Q: The target is an RNA polymerase sigma factor from Lachnospiraceae, possibly just one domain, and the binder is a 63-residue minibinder.

Target sequence: MTFEEAYEKHYEDVYKVIYMRLLNRENTEDVVQETFIRAMKAWDSFDDSKASAKTWLCTIARNTMLNYIRSNKKHEQASFEEMNEAGFEPGVEDKELNKLTDEYAQEAYSILCKLEESDRELLIMRYIEELSYKEIALRVDSNEKAVAKKVERLLKKCREM

Starting binder: MSREESIDEEIEVVKELLEENPDDEFLKDMLEILEEAKEKGLSGGEVFFLILKEPVPSRRRRR

Computed backbone of the complex, before any changes:
């Protein structure tokens, strides 16, 4: 598999993962672009025996997004209004999820938006990024059993919503 | 980690929770969905969606 093939195959997966976290078209597009630039530079290190291309790309996306969030906290809003007027139309952001086209994504997005951010993160990592409980536990500084129990409790909560 | 290994991991968790609460209908439904997902090779997103689907008649009778 070439990088170009991985890009074409997984662009929408990466976009969806980032959008469900940022909920903002312009910020998502910036993070997506940086994600694939980093992935292209690191493509020689990709090992499909250790992870799928999707999982590997989503890992880069998460790290890129975290760096982006830290930068935005320090440089909040210097030209937020100018960026919105230049690149944002009210109807376009509402339709970004429809471009990803999966009825599952639309329903999942609606439910995930009702959750607190930390709860939403766990479900995205588990089911959208398809990470193991071990991988999630490392990222949230916890253990596998605690993460697994929390995920199962969140699913029950979501079903009752 | 492979999808089969990820699903097996979750099945083990659900079985442990069922030992503590054998009559939990949500956990029973989850186990059935996970076993089907393993056989059909469903994606994490498909599993998530199926788990979130509302049980049809018994939930409507609750107040």

What is the site like?

A: It is mostly helical, with nonpolar residues such as Leu112, Leu123 and Leu155, the aromatic Tyr127 and Tyr133, and charges including Arg126, Glu130 and Arg159. Residues numbered above 100 are always the target's, and mutations are always in the binder. All structures and outcomes here are computed, not measured. Each trial is compared with the baseline, the best design so far.

Q: What comes of isoleucine in place of Arg3 and tyrosine in place of Asp24?

A: The pair ranks lower. Salt bridges to target Glu130 and Lys156 disappear. Tyr24 packs on Lys156 and hydrogen-bonds to Glu152, which apparently does not compensate.

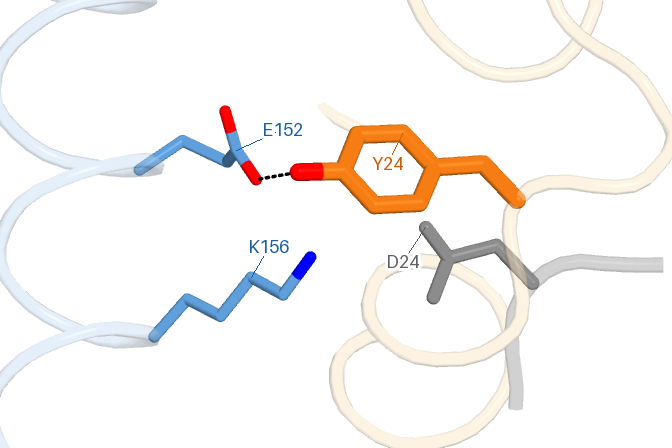
Tyrosine in place of Asp24 beside Glu152 and Lys156, with the old side chain gray, the new one orange and target residues blue. In every panel, a dashed line is a polar contact in that particular model; some don't hold up in repeat predictions, and the text doesn't count them.

Q: And tryptophan in place of Glu9, leucine in place of Phe26 and tyrosine in place of Leu52?

A: This is a predicted loss. Trp9 still lies against target Tyr133, but gives up the hydrogen bond to its backbone and the salt bridge to Arg126. Leu26 leaves Leu155, and the wider packing of Tyr52 does not rescue the set.

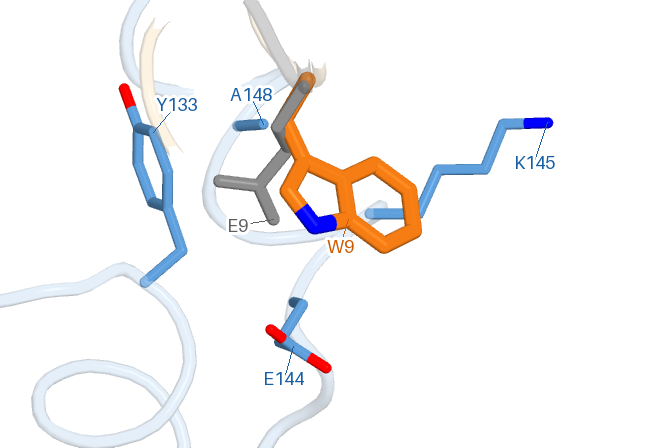
Tryptophan in place of Glu9, with target Tyr133, Glu144 and Lys145.

Q: What about leucine in place of Phe26 with phenylalanine in place of Gly45?

A: The ranking holds about level, so the baseline stays. This time Leu26 keeps target Leu155, and Phe45 adds packing on Ala105 and Ile128. Binder Glu9 loses its salt bridge, so gains and losses may cancel.

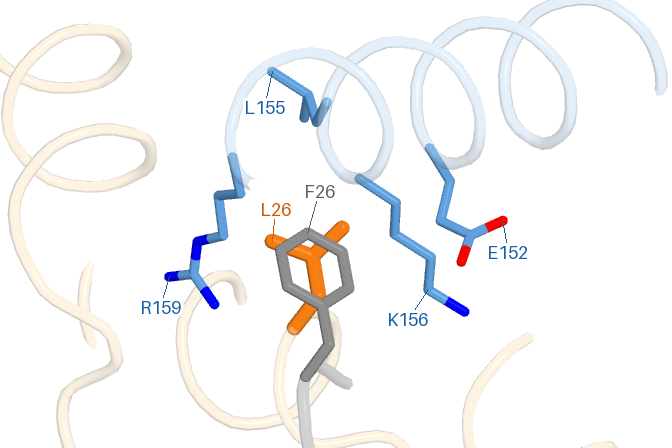
Leucine in place of Phe26, with target Glu152, Leu155, Lys156 and Arg159.

Q: How do arginine in place of Glu10 and leucine in place of Lys53 fare?

A: They are predicted to destabilize the complex severely, and no reliable binding arrangement emerges. Glu10 pairs with target Arg126 and hydrogen-bonds to Tyr127, so reversing its charge plausibly causes repulsion. Lys53, whose backbone bonds to Arg159, changes too, so the cause is not isolated.

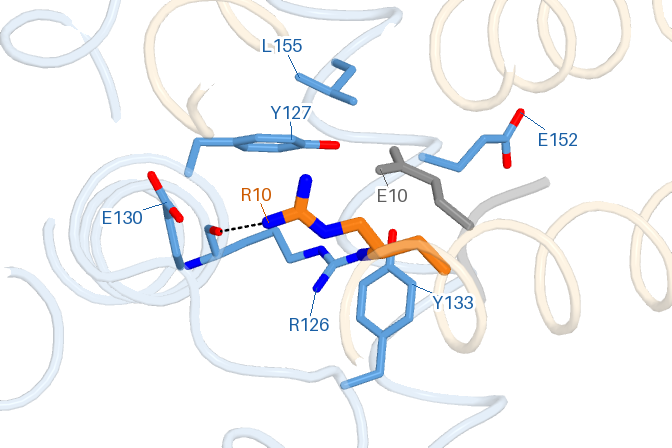
Arginine in place of Glu10, with target Arg126, Tyr127 and Tyr133.

Q: Suppose we take tyrosine in place of Phe49, threonine in place of Ile51 and glutamate in place of Arg59?

A: The prediction is essentially unchanged. Tyr49 still rests on target Tyr104, Thr51 keeps the packing on Leu155 and the backbone bond to Arg159, and neither residue at 59 makes a lasting contact.

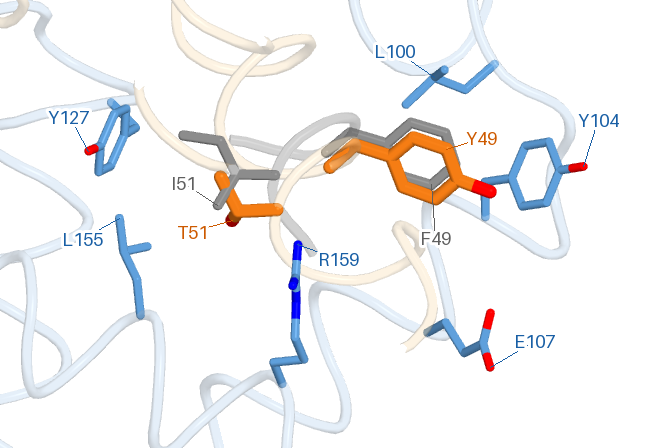
Tyrosine in place of Phe49 and threonine in place of Ile51, with target Tyr104, Leu155 and Arg159.

Q: What follows from aspartate in place of Leu17 and glutamine in place of Asp24?

A: The design ranks about the same. Asp17 sits near the like charge of target Glu152, and Gln24 gives up the salt bridge to Lys156. Both look unfavorable, and the contacts do not explain the tolerance.

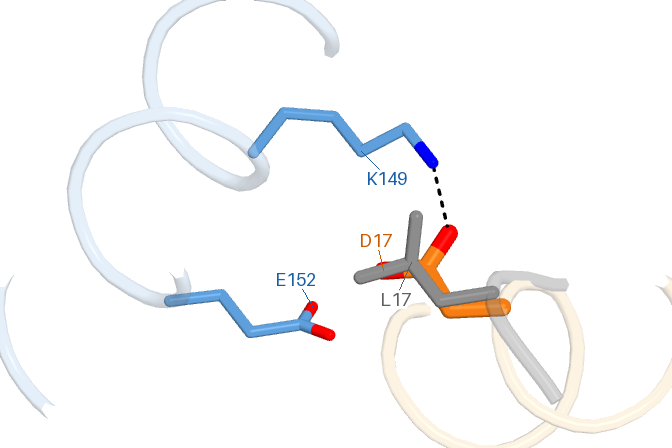
Aspartate in place of Leu17, with target Lys149 and Glu152.

Q: And arginine in place of Met30 with valine in place of Leu52?

A: This outperforms the baseline in silico, and both mutations carry forward. Arg30 keeps methionine's packing on target Leu155 and adds hydrogen bonds to Tyr127 and Tyr133; a long chain with a polar tip can do both jobs. Val52 touches Leu155 as well as Cys158, and binder Glu20 gains a salt bridge to Lys145. Either mutation could be responsible.

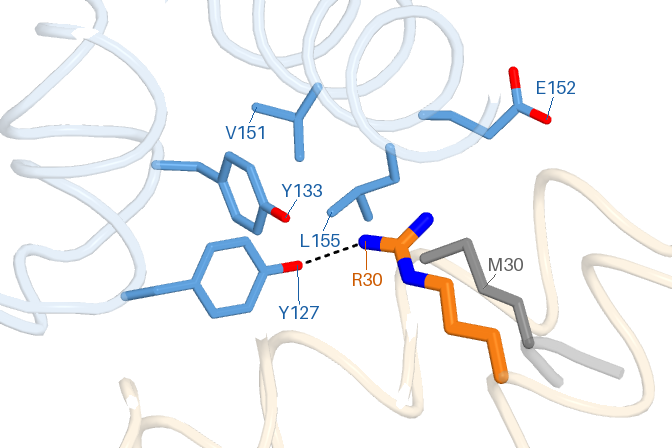
Arginine in place of Met30, with target Tyr127, Tyr133 and Leu155.

Q: What about proline in place of Asp29, asparagine in place of Ser43 and leucine in place of Phe49?

A: No real change is predicted. Positions 29 and 43 only graze the target to begin with. Leu49 keeps target Tyr104 and Glu107 and adds Ala108, suggesting that a ring is optional here.

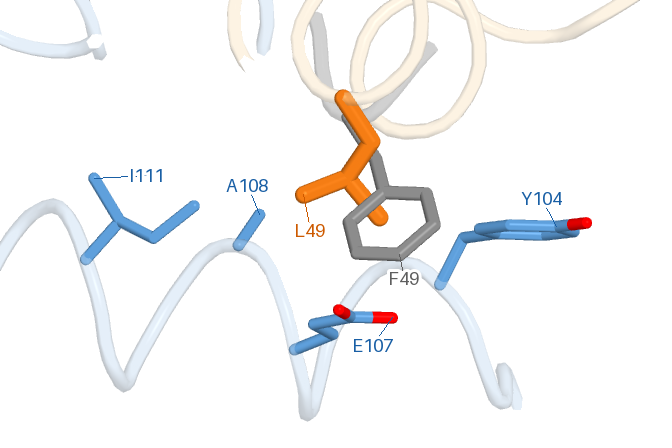
Leucine in place of Phe49, with target Tyr104, Glu107 and Ala108.

Q: How about glycine in place of Ser6 and serine in place of Glu9?

A: They rank alongside the baseline. Both side-chain links to target Arg126 vanish, but Gly6 keeps the backbone bond to it, and Ser9 still bonds to the backbone of Tyr133. Those surviving bonds may be enough.

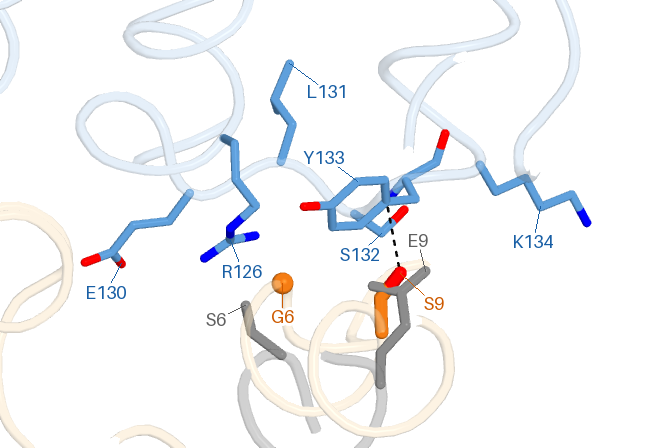
Glycine in place of Ser6 and serine in place of Glu9, with target Arg126, Ser132 and Tyr133.

Q: What happens with phenylalanine in place of Leu17, arginine in place of Glu20 and histidine in place of Phe48?

A: The predicted loss is large, and the binder shifts on the target. Phe48 fills a hydrophobic pocket formed by target Ala108, Leu112, Leu123, Tyr127 and Leu155, whereas the smaller, polar histidine touches only Tyr127. Arg20 trades salt bridges with Lys145 and Lys149 for a like charge near Lys145. Both probably hurt, despite broader packing by Phe17.

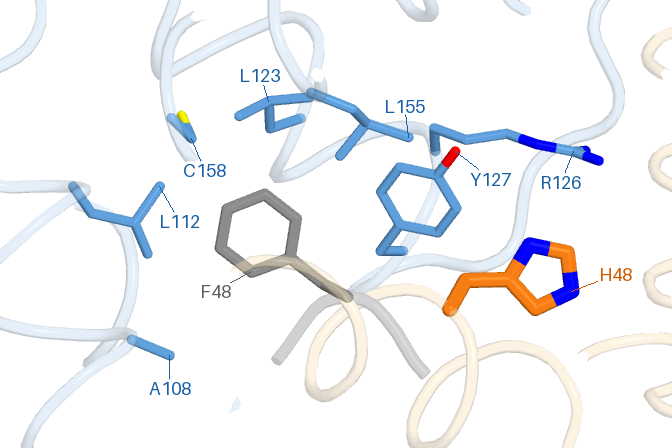
Histidine in place of Phe48, with target Ala108, Leu112, Leu123, Tyr127 and Leu155.

Q: And aspartate in place of Glu46, tyrosine in place of Phe48 and methionine in place of Val52?

A: The set underperforms in silico. Asp46 loses target Tyr104, Tyr48 loses Leu123, and Met52 loses Leu155. The pocket may dislike a hydroxyl, though any of these losses could contribute.

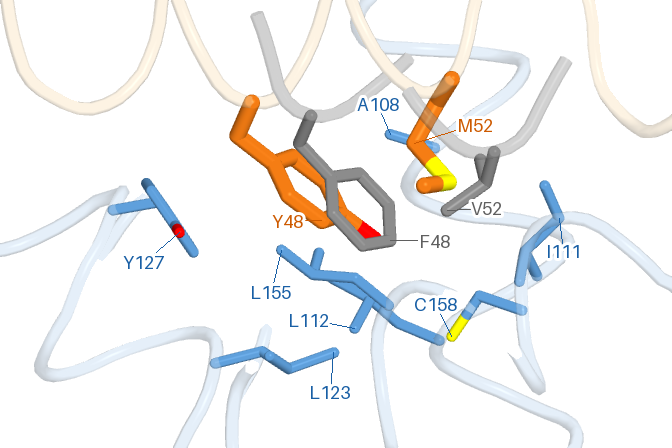
Tyrosine in place of Phe48 and methionine in place of Val52, with target Leu123, Leu155 and Cys158.

Q: What of isoleucine in place of Gly44, valine in place of Glu46 and leucine in place of Val56?

A: They are predicted to stabilize the complex and all join the baseline. Ile44 exchanges glycine's backbone bond to target Glu130 for packing on Tyr127 and Glu130. Val46 leaves Tyr104, and neither it nor Leu56 holds a steady contact. The new packing is a plausible explanation, but it is not tested alone.

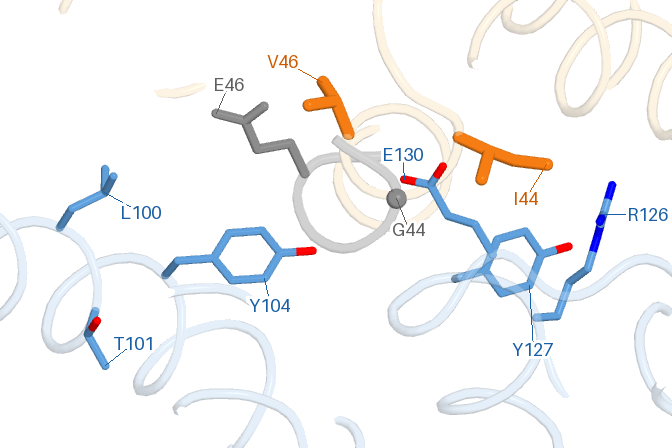
Isoleucine in place of Gly44 and valine in place of Glu46, with target Tyr104, Tyr127 and Glu130.

Q: How do phenylalanine in place of Val13 and leucine in place of Ile44 compare?

A: They rank lower. Leu44 keeps the same packing partners and adds a backbone bond. Phe13 moves from target Tyr133 to Ala148 and Lys149, while binder Glu10 loses packing on Tyr133 and Glu20 its bridge to Lys149. The bulky ring may be unsettling the first helix.

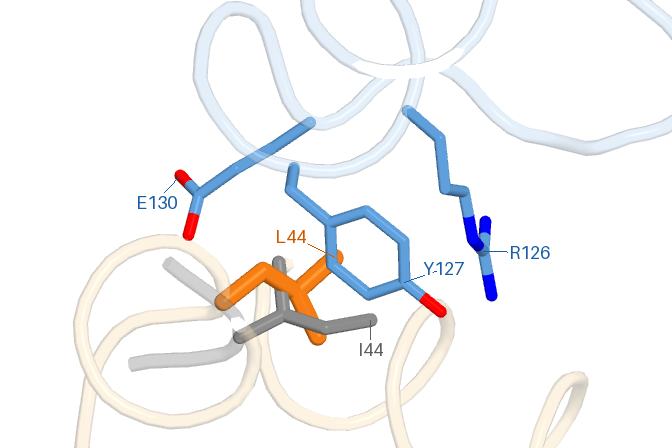
Leucine in place of Ile44, with target Arg126, Tyr127 and Glu130.

Q: What about serine in place of Arg3 and alanine in place of Arg62?

A: The result is about even, so neither is kept. Ser3 gains hydrogen bonds to target Glu130 without evident benefit, and position 62 stays out of steady contact.

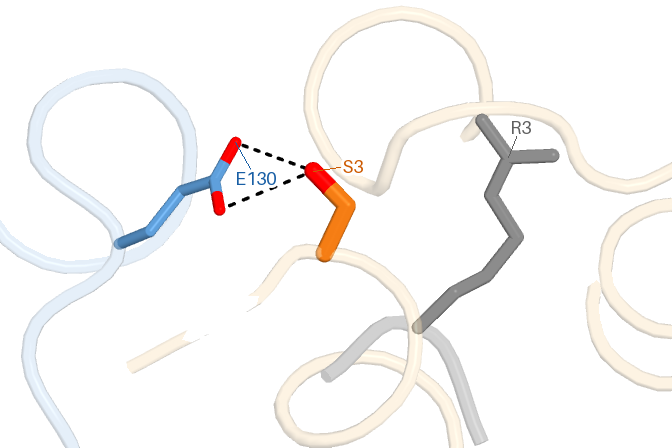
Serine in place of Arg3, with target Glu130.

Q: And serine in place of Arg3 with glutamate in place of Arg59?

A: This is a predicted gain, and both carry forward. Ser3 only brushes target Glu130, but Glu59 forms a salt bridge with Arg159. Binder Glu54 and Leu56 also engage that arginine as Asp29 lets go. This points toward Glu59, though its earlier trial brought neither bridge nor gain, so context seems to matter.

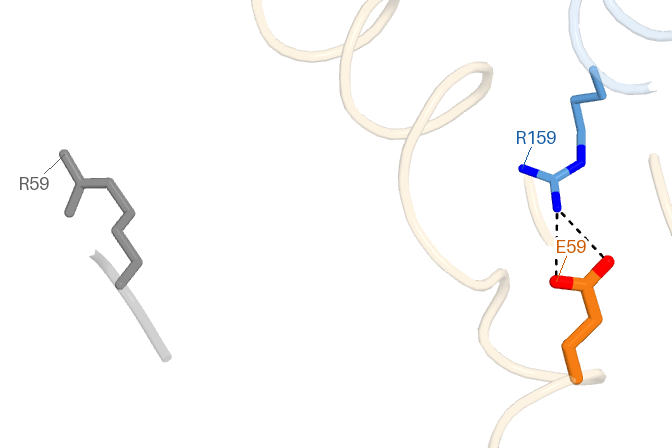
Glutamate in place of Arg59, with target Arg159.

Q: What do threonine in place of Ile51 and tyrosine in place of Glu59 do?

A: They are predicted to destabilize the complex. Thr51 again preserves isoleucine's contacts, while the uncharged Tyr59 loses target Arg159. The missing salt bridge is the likelier cause.

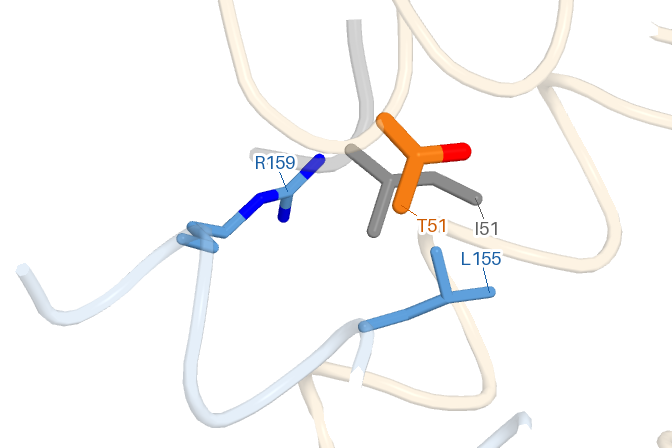
Threonine in place of Ile51, with target Leu155 and Arg159.

Q: How about glutamine in place of Ser6 and leucine in place of Glu20?

A: The pair underperforms in silico. Gln6 adds contacts around target Arg126 and Glu130, but Leu20 forfeits the salt bridges to Lys145 and Lys149. As with arginine at 20, losing the acid probably costs.

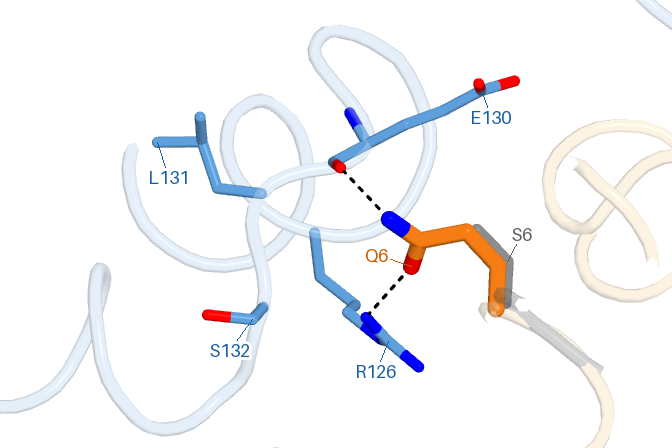
Glutamine in place of Ser6, with target Arg126 and Glu130.

Q: And serine in place of Ile44 with tyrosine in place of Phe49?

A: The ranking hardly moves. Ser44 still touches target Tyr127 and adds hydrogen bonds to Glu130, so position 44 apparently need not be hydrophobic. Tyr49 keeps Glu107 but leaves Tyr104.

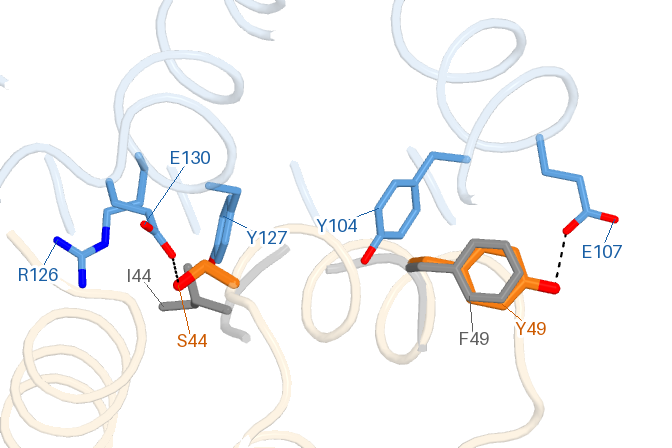
Serine in place of Ile44 and tyrosine in place of Phe49, with target Tyr104, Glu107, Tyr127 and Glu130.

Q: Which design is best overall?

A: It is the baseline carrying Ser3, Arg30, Ile44, Val46, Val52, Leu56 and Glu59. It ranks far higher than the start, with a confidently predicted interface.

Final binder: MSSEESIDEEIEVVKELLEENPDDEFLKDRLEILEEAKEKGLSIGVVFFLIVKEPLPSERRRR

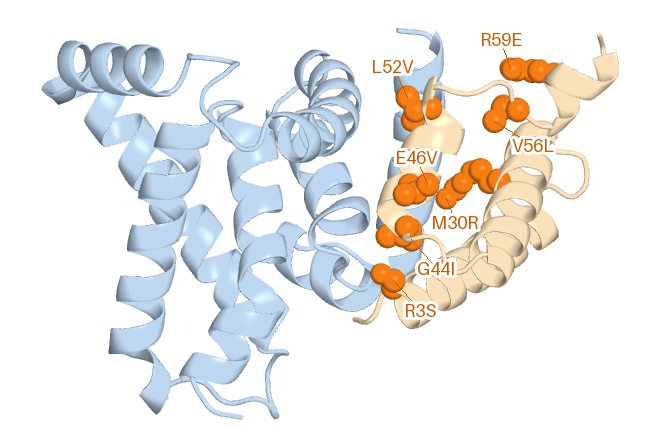
The final complex, with the target pale blue, the binder pale orange and side chains that differ from the start as orange spheres.

Q: What does this target want from a binder?

A: Most mutations are tested in groups, so individual preferences are inferences. The predictions favor phenylalanine at binder position 48, filling the pocket of target Leu112, Leu123, Tyr127 and Leu155. Binder Phe26, Arg30 and Ile51 pack on Leu155, with the compact Val52 nearby on Ile111 and Cys158. Isoleucine or serine at 44 suits Tyr127 and Glu130.

They also favor acids facing the target's positive charges: Glu10 at Arg126, Glu20 at Lys145 and Lys149, and Glu59 at Arg159. Position 49 accepts leucine or either phenylalanine or tyrosine. They argue against removing or reversing those acids, putting a polar ring at 48, or placing bulky aromatics at 9 and 13.